Client: The target is bacterial thioredoxin: MSAEESAVKAVDGGSFAAAVIERSAQLPVLVDFWAEWCGPCKAVAPVLEELAARHAGKLEVVKLDVDASRDCAVEHAITGIPTVILFKDGQPVARETGALPLEQYAALVQPHLS

The starting binder is a nanobody: QVQLQESGGGLVQAGGSLRLSCTASGRDFIIPEMGWFRQAPGKDREFVAAIRWKGGKTDNAGSVKGRFTISRDNAKNTVYLQMNSLKPEDTAVYYCAALVKYPDDPFFVQEYWGQGTQVTVSS

A model of the two together, with the target as the first chain:
Amino acid sequence: MSAEESAVKAVDGGSFAAAVIERSAQLPVLVDFWAEWCGPCKAVAPVLEELAARHAGKLEVVKLDVDASRDCAVEHAITGIPTVILFKDGQPVARETGALPLEQYAALVQPHLS
Amino acid sequence: QVQLQESGGGLVQAGGSLRLSCTASGRDFIIPEMGWFRQAPGKDREFVAAIRWKGGKTDNAGSVKGRFTISRDNAKNTVYLQMNSLKPEDTAVYYCAALVKYPDDPFFVQEYWGQGTQVTVSS
């Protein structure tokens, strides 16, 4: 899946407040905390693309490179990657660490969809 | 728990060379991959080079390819970054990093970071 056509858009520490916190007042935002040299992170990327595509209009999925945005990663207590955190109404409402099957990500977000 | 200590930074004129070292210490662990990142003022931290624990496979960022060489001494848990043909745009704080897998279960990794060492390349 090409980056130009990706359903999962990149955010960084500078855009986090607008793209995640403020945006999550409109619909839940799932943030994928990842790194380029992280094998499991790259293995789960297509799973999160599919999750985003299946929930278009109900969920937004974005990704944040923890090496490029170190302060943001520390602020959210990211100690292992990949980690996803679901934000709703400006608040973290769910999180999981590790590359999971699609259905586990779906189960994580389902209680928080409108 | 895992500590990384960099050394070898400093001031050098353009065209010169420096060698950075990074030694891992701490509790018993397997170090699957070690590498170097750098952060210039006002820029995001960026990947420079990495080396696999086994096999010695290396990966270098395009901007340093042919100029920087990463190598390792597994017995000492140490990696080296030989930086040749240095340019002013190589000026940055260089961070050593380790990517550690835990064997028991989860498909995840942890990153450990050093405190950084300053490299300044004058024109």

How does it sit?

Consultant: Its CDR3 pairs backbones with the target, binder F107 with target A99 and binder V109 with target I81. Binder E33, F37, A50, A97, L99 and E111 surround target W37, and the framework lies against target D67, A68 and R70. Numbering is sequential along each chain and follows no antibody scheme. Every structure and outcome here is computed, not measured in an assay.

Client: Binder Q110, in CDR3, grazes target T79 and G80. Is Q110H deleterious to binding?

Consultant: Yes, it is predicted to be strongly deleterious. The mutant has no reliable pose, and glutamine's light contacts don't explain why. The starting design remains the template, the best design so far, on which each replacement is made.

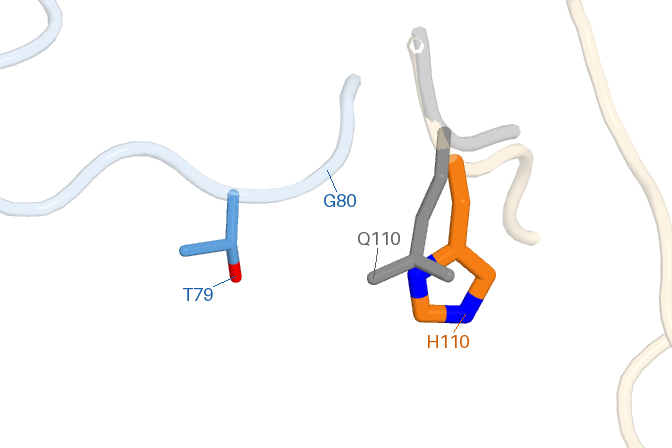
Q110H beside target T79 and G80, with the old side chain gray, the new one orange and target residues blue. These views use one predicted model apiece and draw its polar contacts as dashes; the text counts only contacts that most of the models share.

Client: Binder E111 hydrogen-bonds to target W37, rests against W37 and I81, and forms a salt bridge with R70 near the like-charged D67. What's the effect of E111F?

Consultant: Negative, by a large predicted margin. No dependable pose emerges, probably because this arrangement needs the hydrogen bond and salt bridge, which a phenyl ring cannot supply.

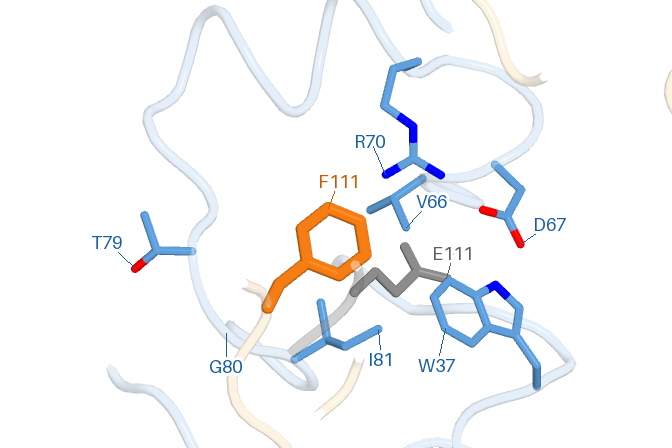
E111F with target W37, V66, D67, R70, T79, G80 and I81.

Client: Binder L99, also in CDR3, lies against target W37. Can L99W be regarded as beneficial?

Consultant: Yes, the predicted benefit is large, and this mutant becomes the template. W99 touches target W37, T79, G80 and I81, so the broad ring likely fills space that leucine cannot. The pose also shifts. Binder P32 meets target W37, and binder E33 forms a salt bridge with target R70, close to D67. Binder F37 leaves target W37 and D67, and binder D44 leaves target A68.

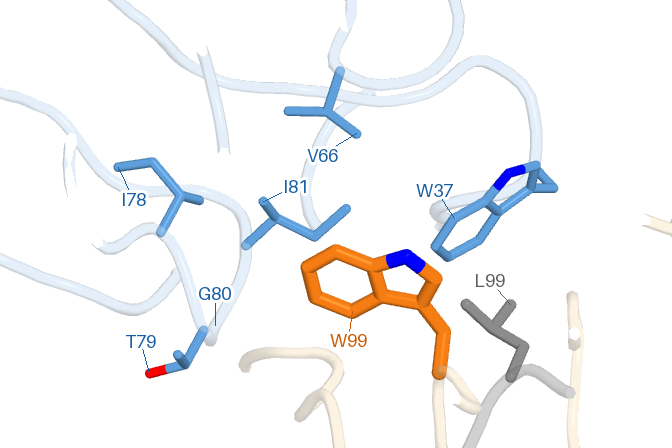
L99W with target W37, V66, I78, T79, G80 and I81.

Client: Binder V109 now leans on target W37 and has a backbone hydrogen bond with I81. Does V109G do anything to binding at all?

Consultant: Yes, it greatly weakens predicted binding and leaves the pose uncertain. Glycine removes the nonpolar side chain and may make the backbone too flexible to stay paired.

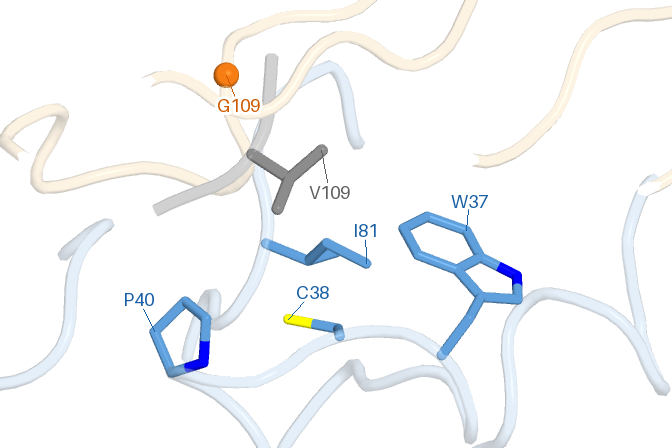
V109G laid onto the template's pose, with target W37, C38, P40 and I81.

Client: Next door, binder F108 rests on target T97. Is F108M deleterious?

Consultant: No, it is predicted to be advantageous, and it joins the template. M108 still touches T97, and binder V109 gains contact with target C38. A flexible nonpolar chain may fit this strand better than a rigid ring.

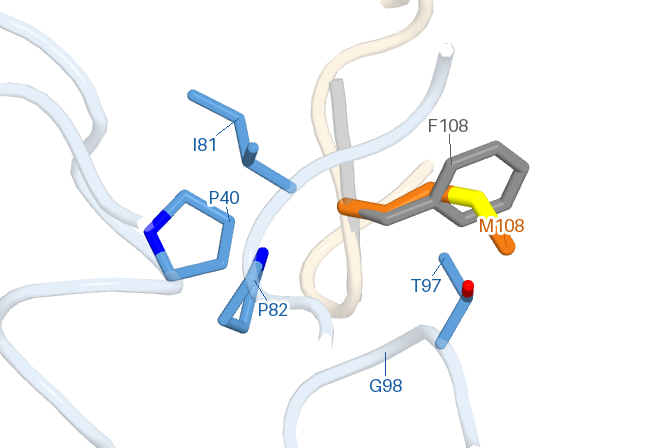
F108M with target P40, I81, P82, T97 and G98.

Client: In this template, binder E111 lies against target T79, their backbones hydrogen-bonded. What's the effect of E111F here?

Consultant: Positive, in the prediction, so it is carried forward. F111 keeps both T79 contacts. Binder W99 trades target T79 for V66, and binder V109 loses target C38. Since the pose shift, the glutamate has had no bond to target W37 or R70, which probably explains why a previously damaging nonpolar replacement now suits the site.

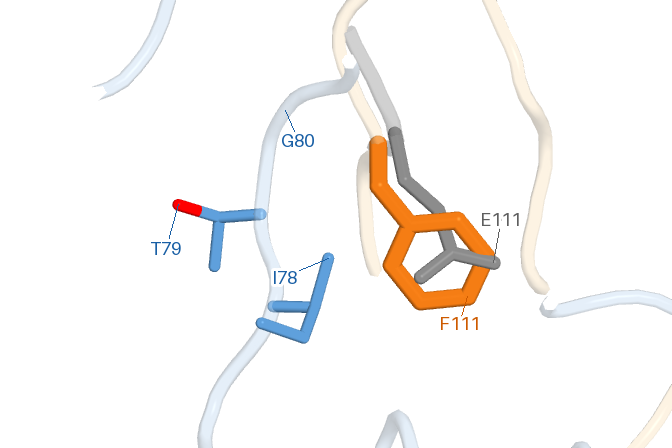
E111F with target I78, T79 and G80.

Client: Binder P32, in CDR1, touches target W37. Can P32M be regarded as beneficial?

Consultant: No, it is predicted to be inconsequential, so proline stays. M32 also touches W37, and binder V109 regains target C38. Either side chain seems adequate against the ring.

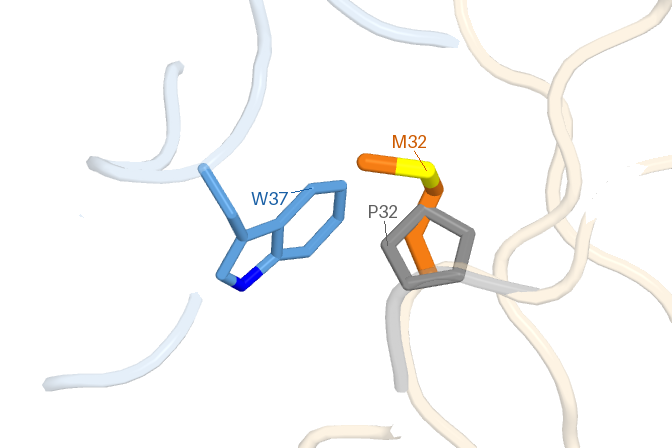
P32M beside target W37.

Client: Binder K101, in CDR3, only brushes target P40. Does K101Q do anything at all?

Consultant: Not really, it's computed to be neutral and isn't kept. Q101 is just as peripheral, suggesting that the charge matters little here.

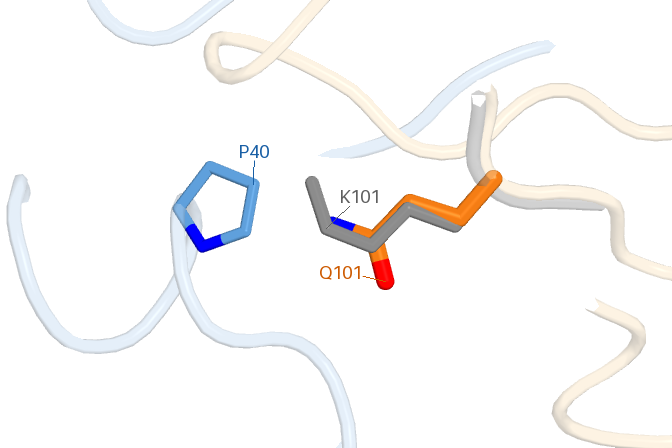
K101Q beside target P40.

Client: Binder E33, in CDR1, touches target W37 and pairs with R70, but sits near the acidic D67. Is E33Y deleterious?

Consultant: Yes, predicted binding is weaker. Y33 lies against W37 and D67, but the R70 salt bridge disappears, as does one between binder R52 and target D67. The ring's contacts apparently don't make up for those charge pairs.

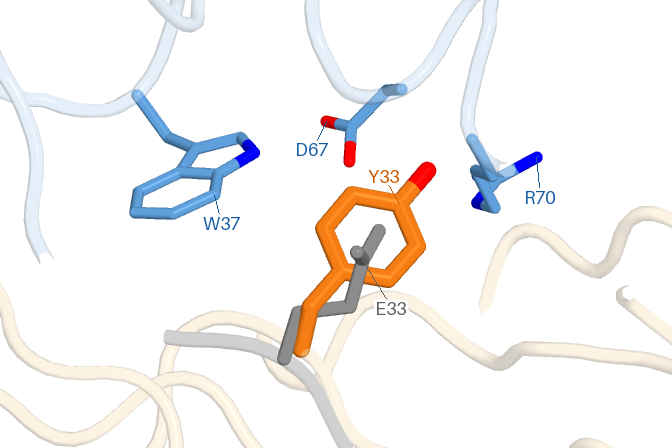
E33Y with target W37, D67 and R70.

Client: Binder Q110 still skims target T79 and G80. What's the effect of Q110H on this template?

Consultant: Neutral, as modelled, so glutamine stays. H110 skims the same residues, while binder V109 gains target P40 and binder M108 loses target G98. Perhaps this interface can absorb a change that the starting one cannot.

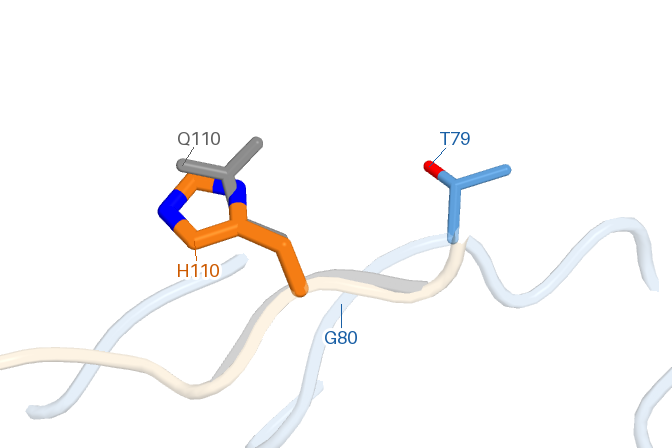
Q110H beside target T79 and G80.

Client: Binder F111 sits against target T79 and bonds to its backbone. Can F111T be regarded as beneficial?

Consultant: No, it is predicted to be highly detrimental. T111 keeps both interactions, so the contacts don't explain the loss. A small, polar side chain may cover this surface less well.

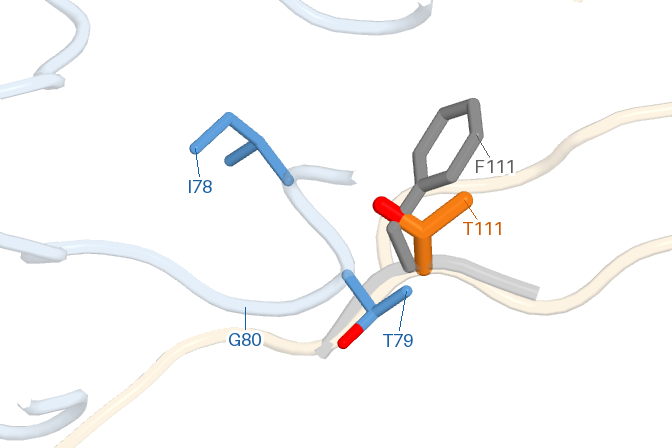
F111T with target I78, T79 and G80.

Client: Binder D59, in CDR2, forms a salt bridge with target R70. Does D59K do anything to binding?

Consultant: Yes, it is expected to weaken it. K59 hardly reaches R70, and the likely cost is the loss of an attractive charge pair.

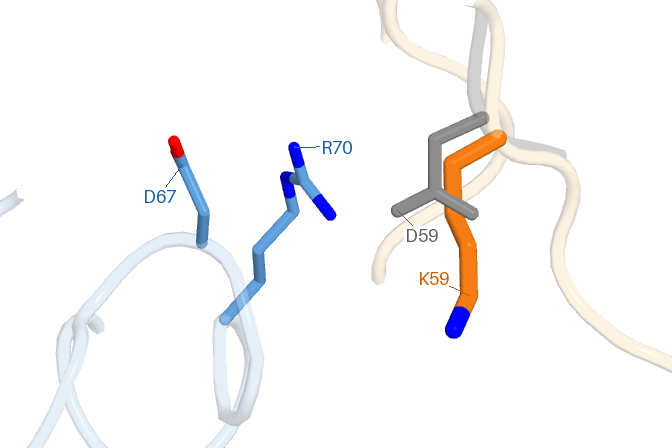
D59K with target D67 and R70.

Client: Binder F107, in CDR3, shares a backbone hydrogen bond with target A99. Is F107G deleterious?

Consultant: No, it is predicted to be neutral, and the template is unchanged. G107 keeps the bond, so this position seems to contribute mainly through its backbone.

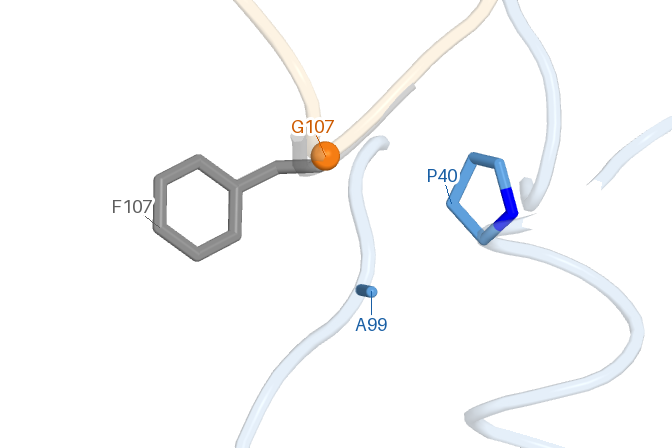
F107G with target P40 and A99.

Client: Given binder Q110's faint contact with target T79 and G80, what's the effect of Q110R?

Consultant: Neutral by prediction, and it isn't adopted. R110 makes the same faint contact, and its charge appears to find no partner.

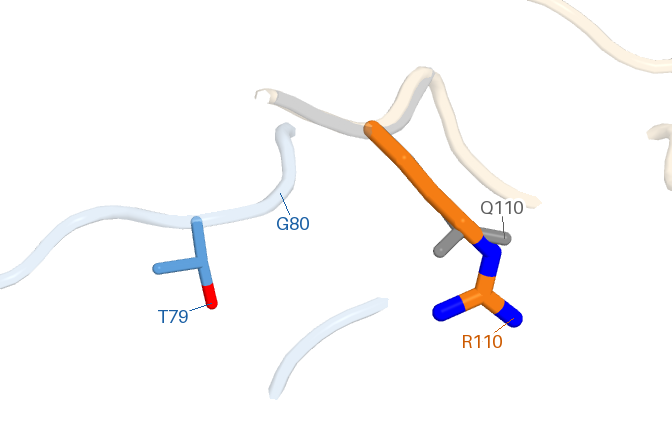
Q110R beside target T79 and G80.

Client: Binder P106, in CDR3, just reaches target P40. Can P106V be regarded as beneficial?

Consultant: No, the computed effect is inconsequential, so proline remains. V106 also grazes P40, probably too lightly to matter.

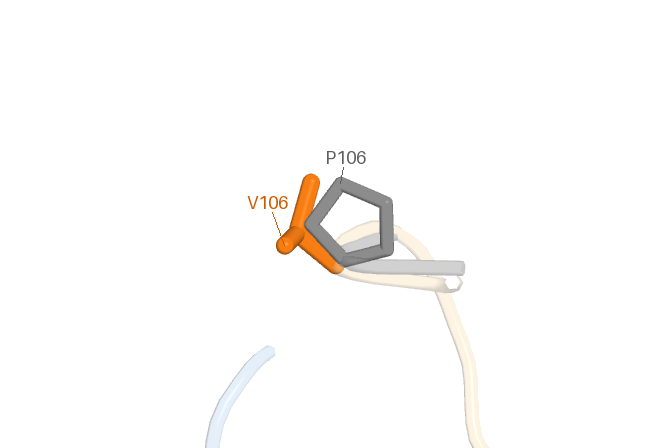
P106V, with no target residue close enough to be drawn.

Client: Binder E33 still rests on target W37, paired with R70 and close to D67. Does E33R do anything to binding?

Consultant: Yes, it sharply weakens predicted binding. R33 touches W37 and D67 and forms a salt bridge with D67, but binder R52 loses its own bridge to that residue. The arginine also puts positive charge beside target R70. It seems merely to take over one pairing while turning another into repulsion.

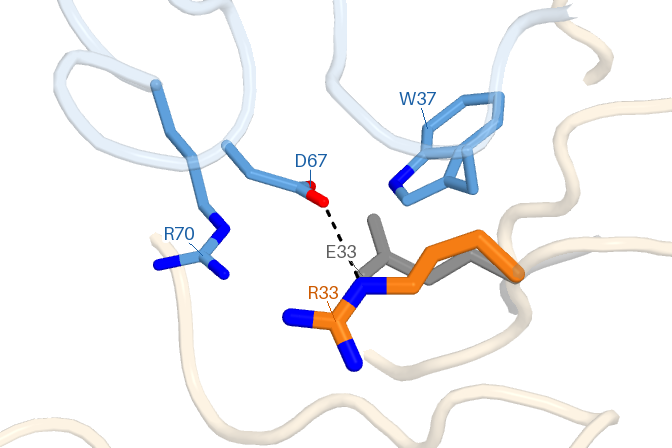
E33R with target W37, D67 and R70.

Client: Binder F111 has its packing and backbone bond with target T79. Is F111L deleterious?

Consultant: No, it is modelled as neutral, and phenylalanine stays. L111 preserves both interactions. With glutamate and threonine faring worse in this pose, the preference appears to be for nonpolar bulk, aromatic or not.

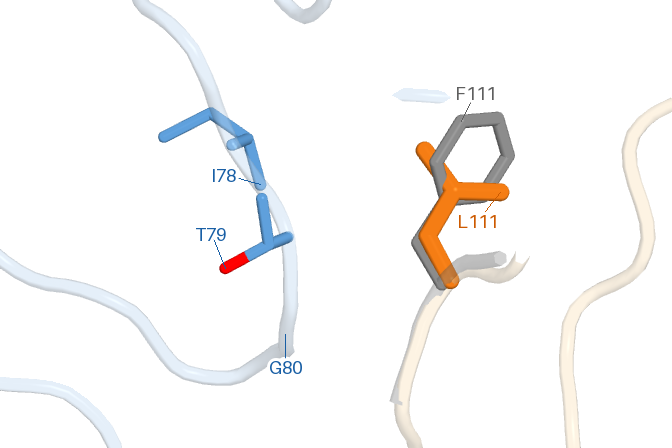
F111L with target I78, T79 and G80.

Client: Binder D59 pairs with target R70. What's the effect of D59N?

Consultant: Negative, according to the prediction. N59 loses the salt bridge and only brushes R70. Asparagine is nearly the size of aspartate, which points to the charge as what matters.

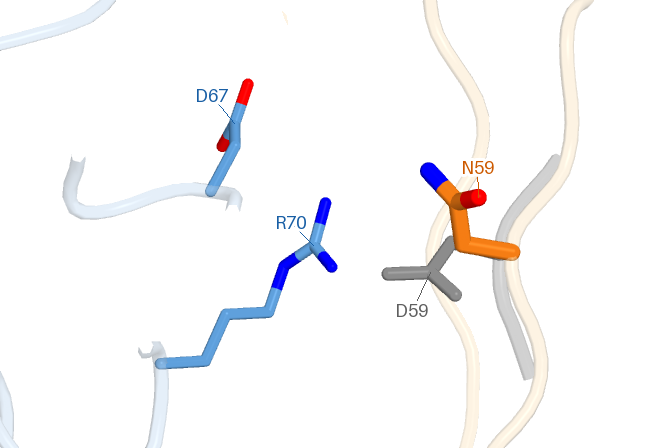
D59N with target D67 and R70.

Client: Which design comes out best?

Consultant: L99W/F108M/E111F, which has a confidently modelled interface and far better predicted binding than the start. Its sequence is: QVQLQESGGGLVQAGGSLRLSCTASGRDFIIPEMGWFRQAPGKDREFVAAIRWKGGKTDNAGSVKGRFTISRDNAKNTVYLQMNSLKPEDTAVYYCAAWVKYPDDPFMVQFYWGQGTQVTVSS

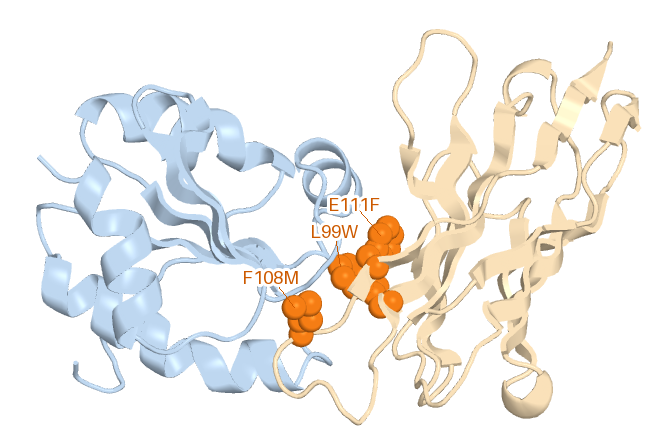
The whole final complex, with the target pale blue, the binder pale orange and the side chains of L99W/F108M/E111F as orange spheres.

Client: What does this target want from a binder?

Consultant: The predictions favor tryptophan at binder position 99, against target W37, V66, G80 and I81, with the backbones of binder 107, 109 and 111 bonded to target A99, I81 and T79, respectively. Along that stretch of the binder, they prefer methionine to phenylalanine at 108, valine to glycine at 109, and a bulky nonpolar residue such as phenylalanine or leucine at 111.

They also favor matched charges: acids at binder 33 and 59 for target R70, with binder R52 left paired to target D67. Binder 32, 101, 106, 107 and 110 tolerate the replacements tried in this pose but gain nothing from them.

They argue against neutralizing or reversing either acid, glycine at 109 and threonine at 111. These preferences depend on the template, as E111F and Q110H show, so a replacement deserves a fresh look once the pose shifts.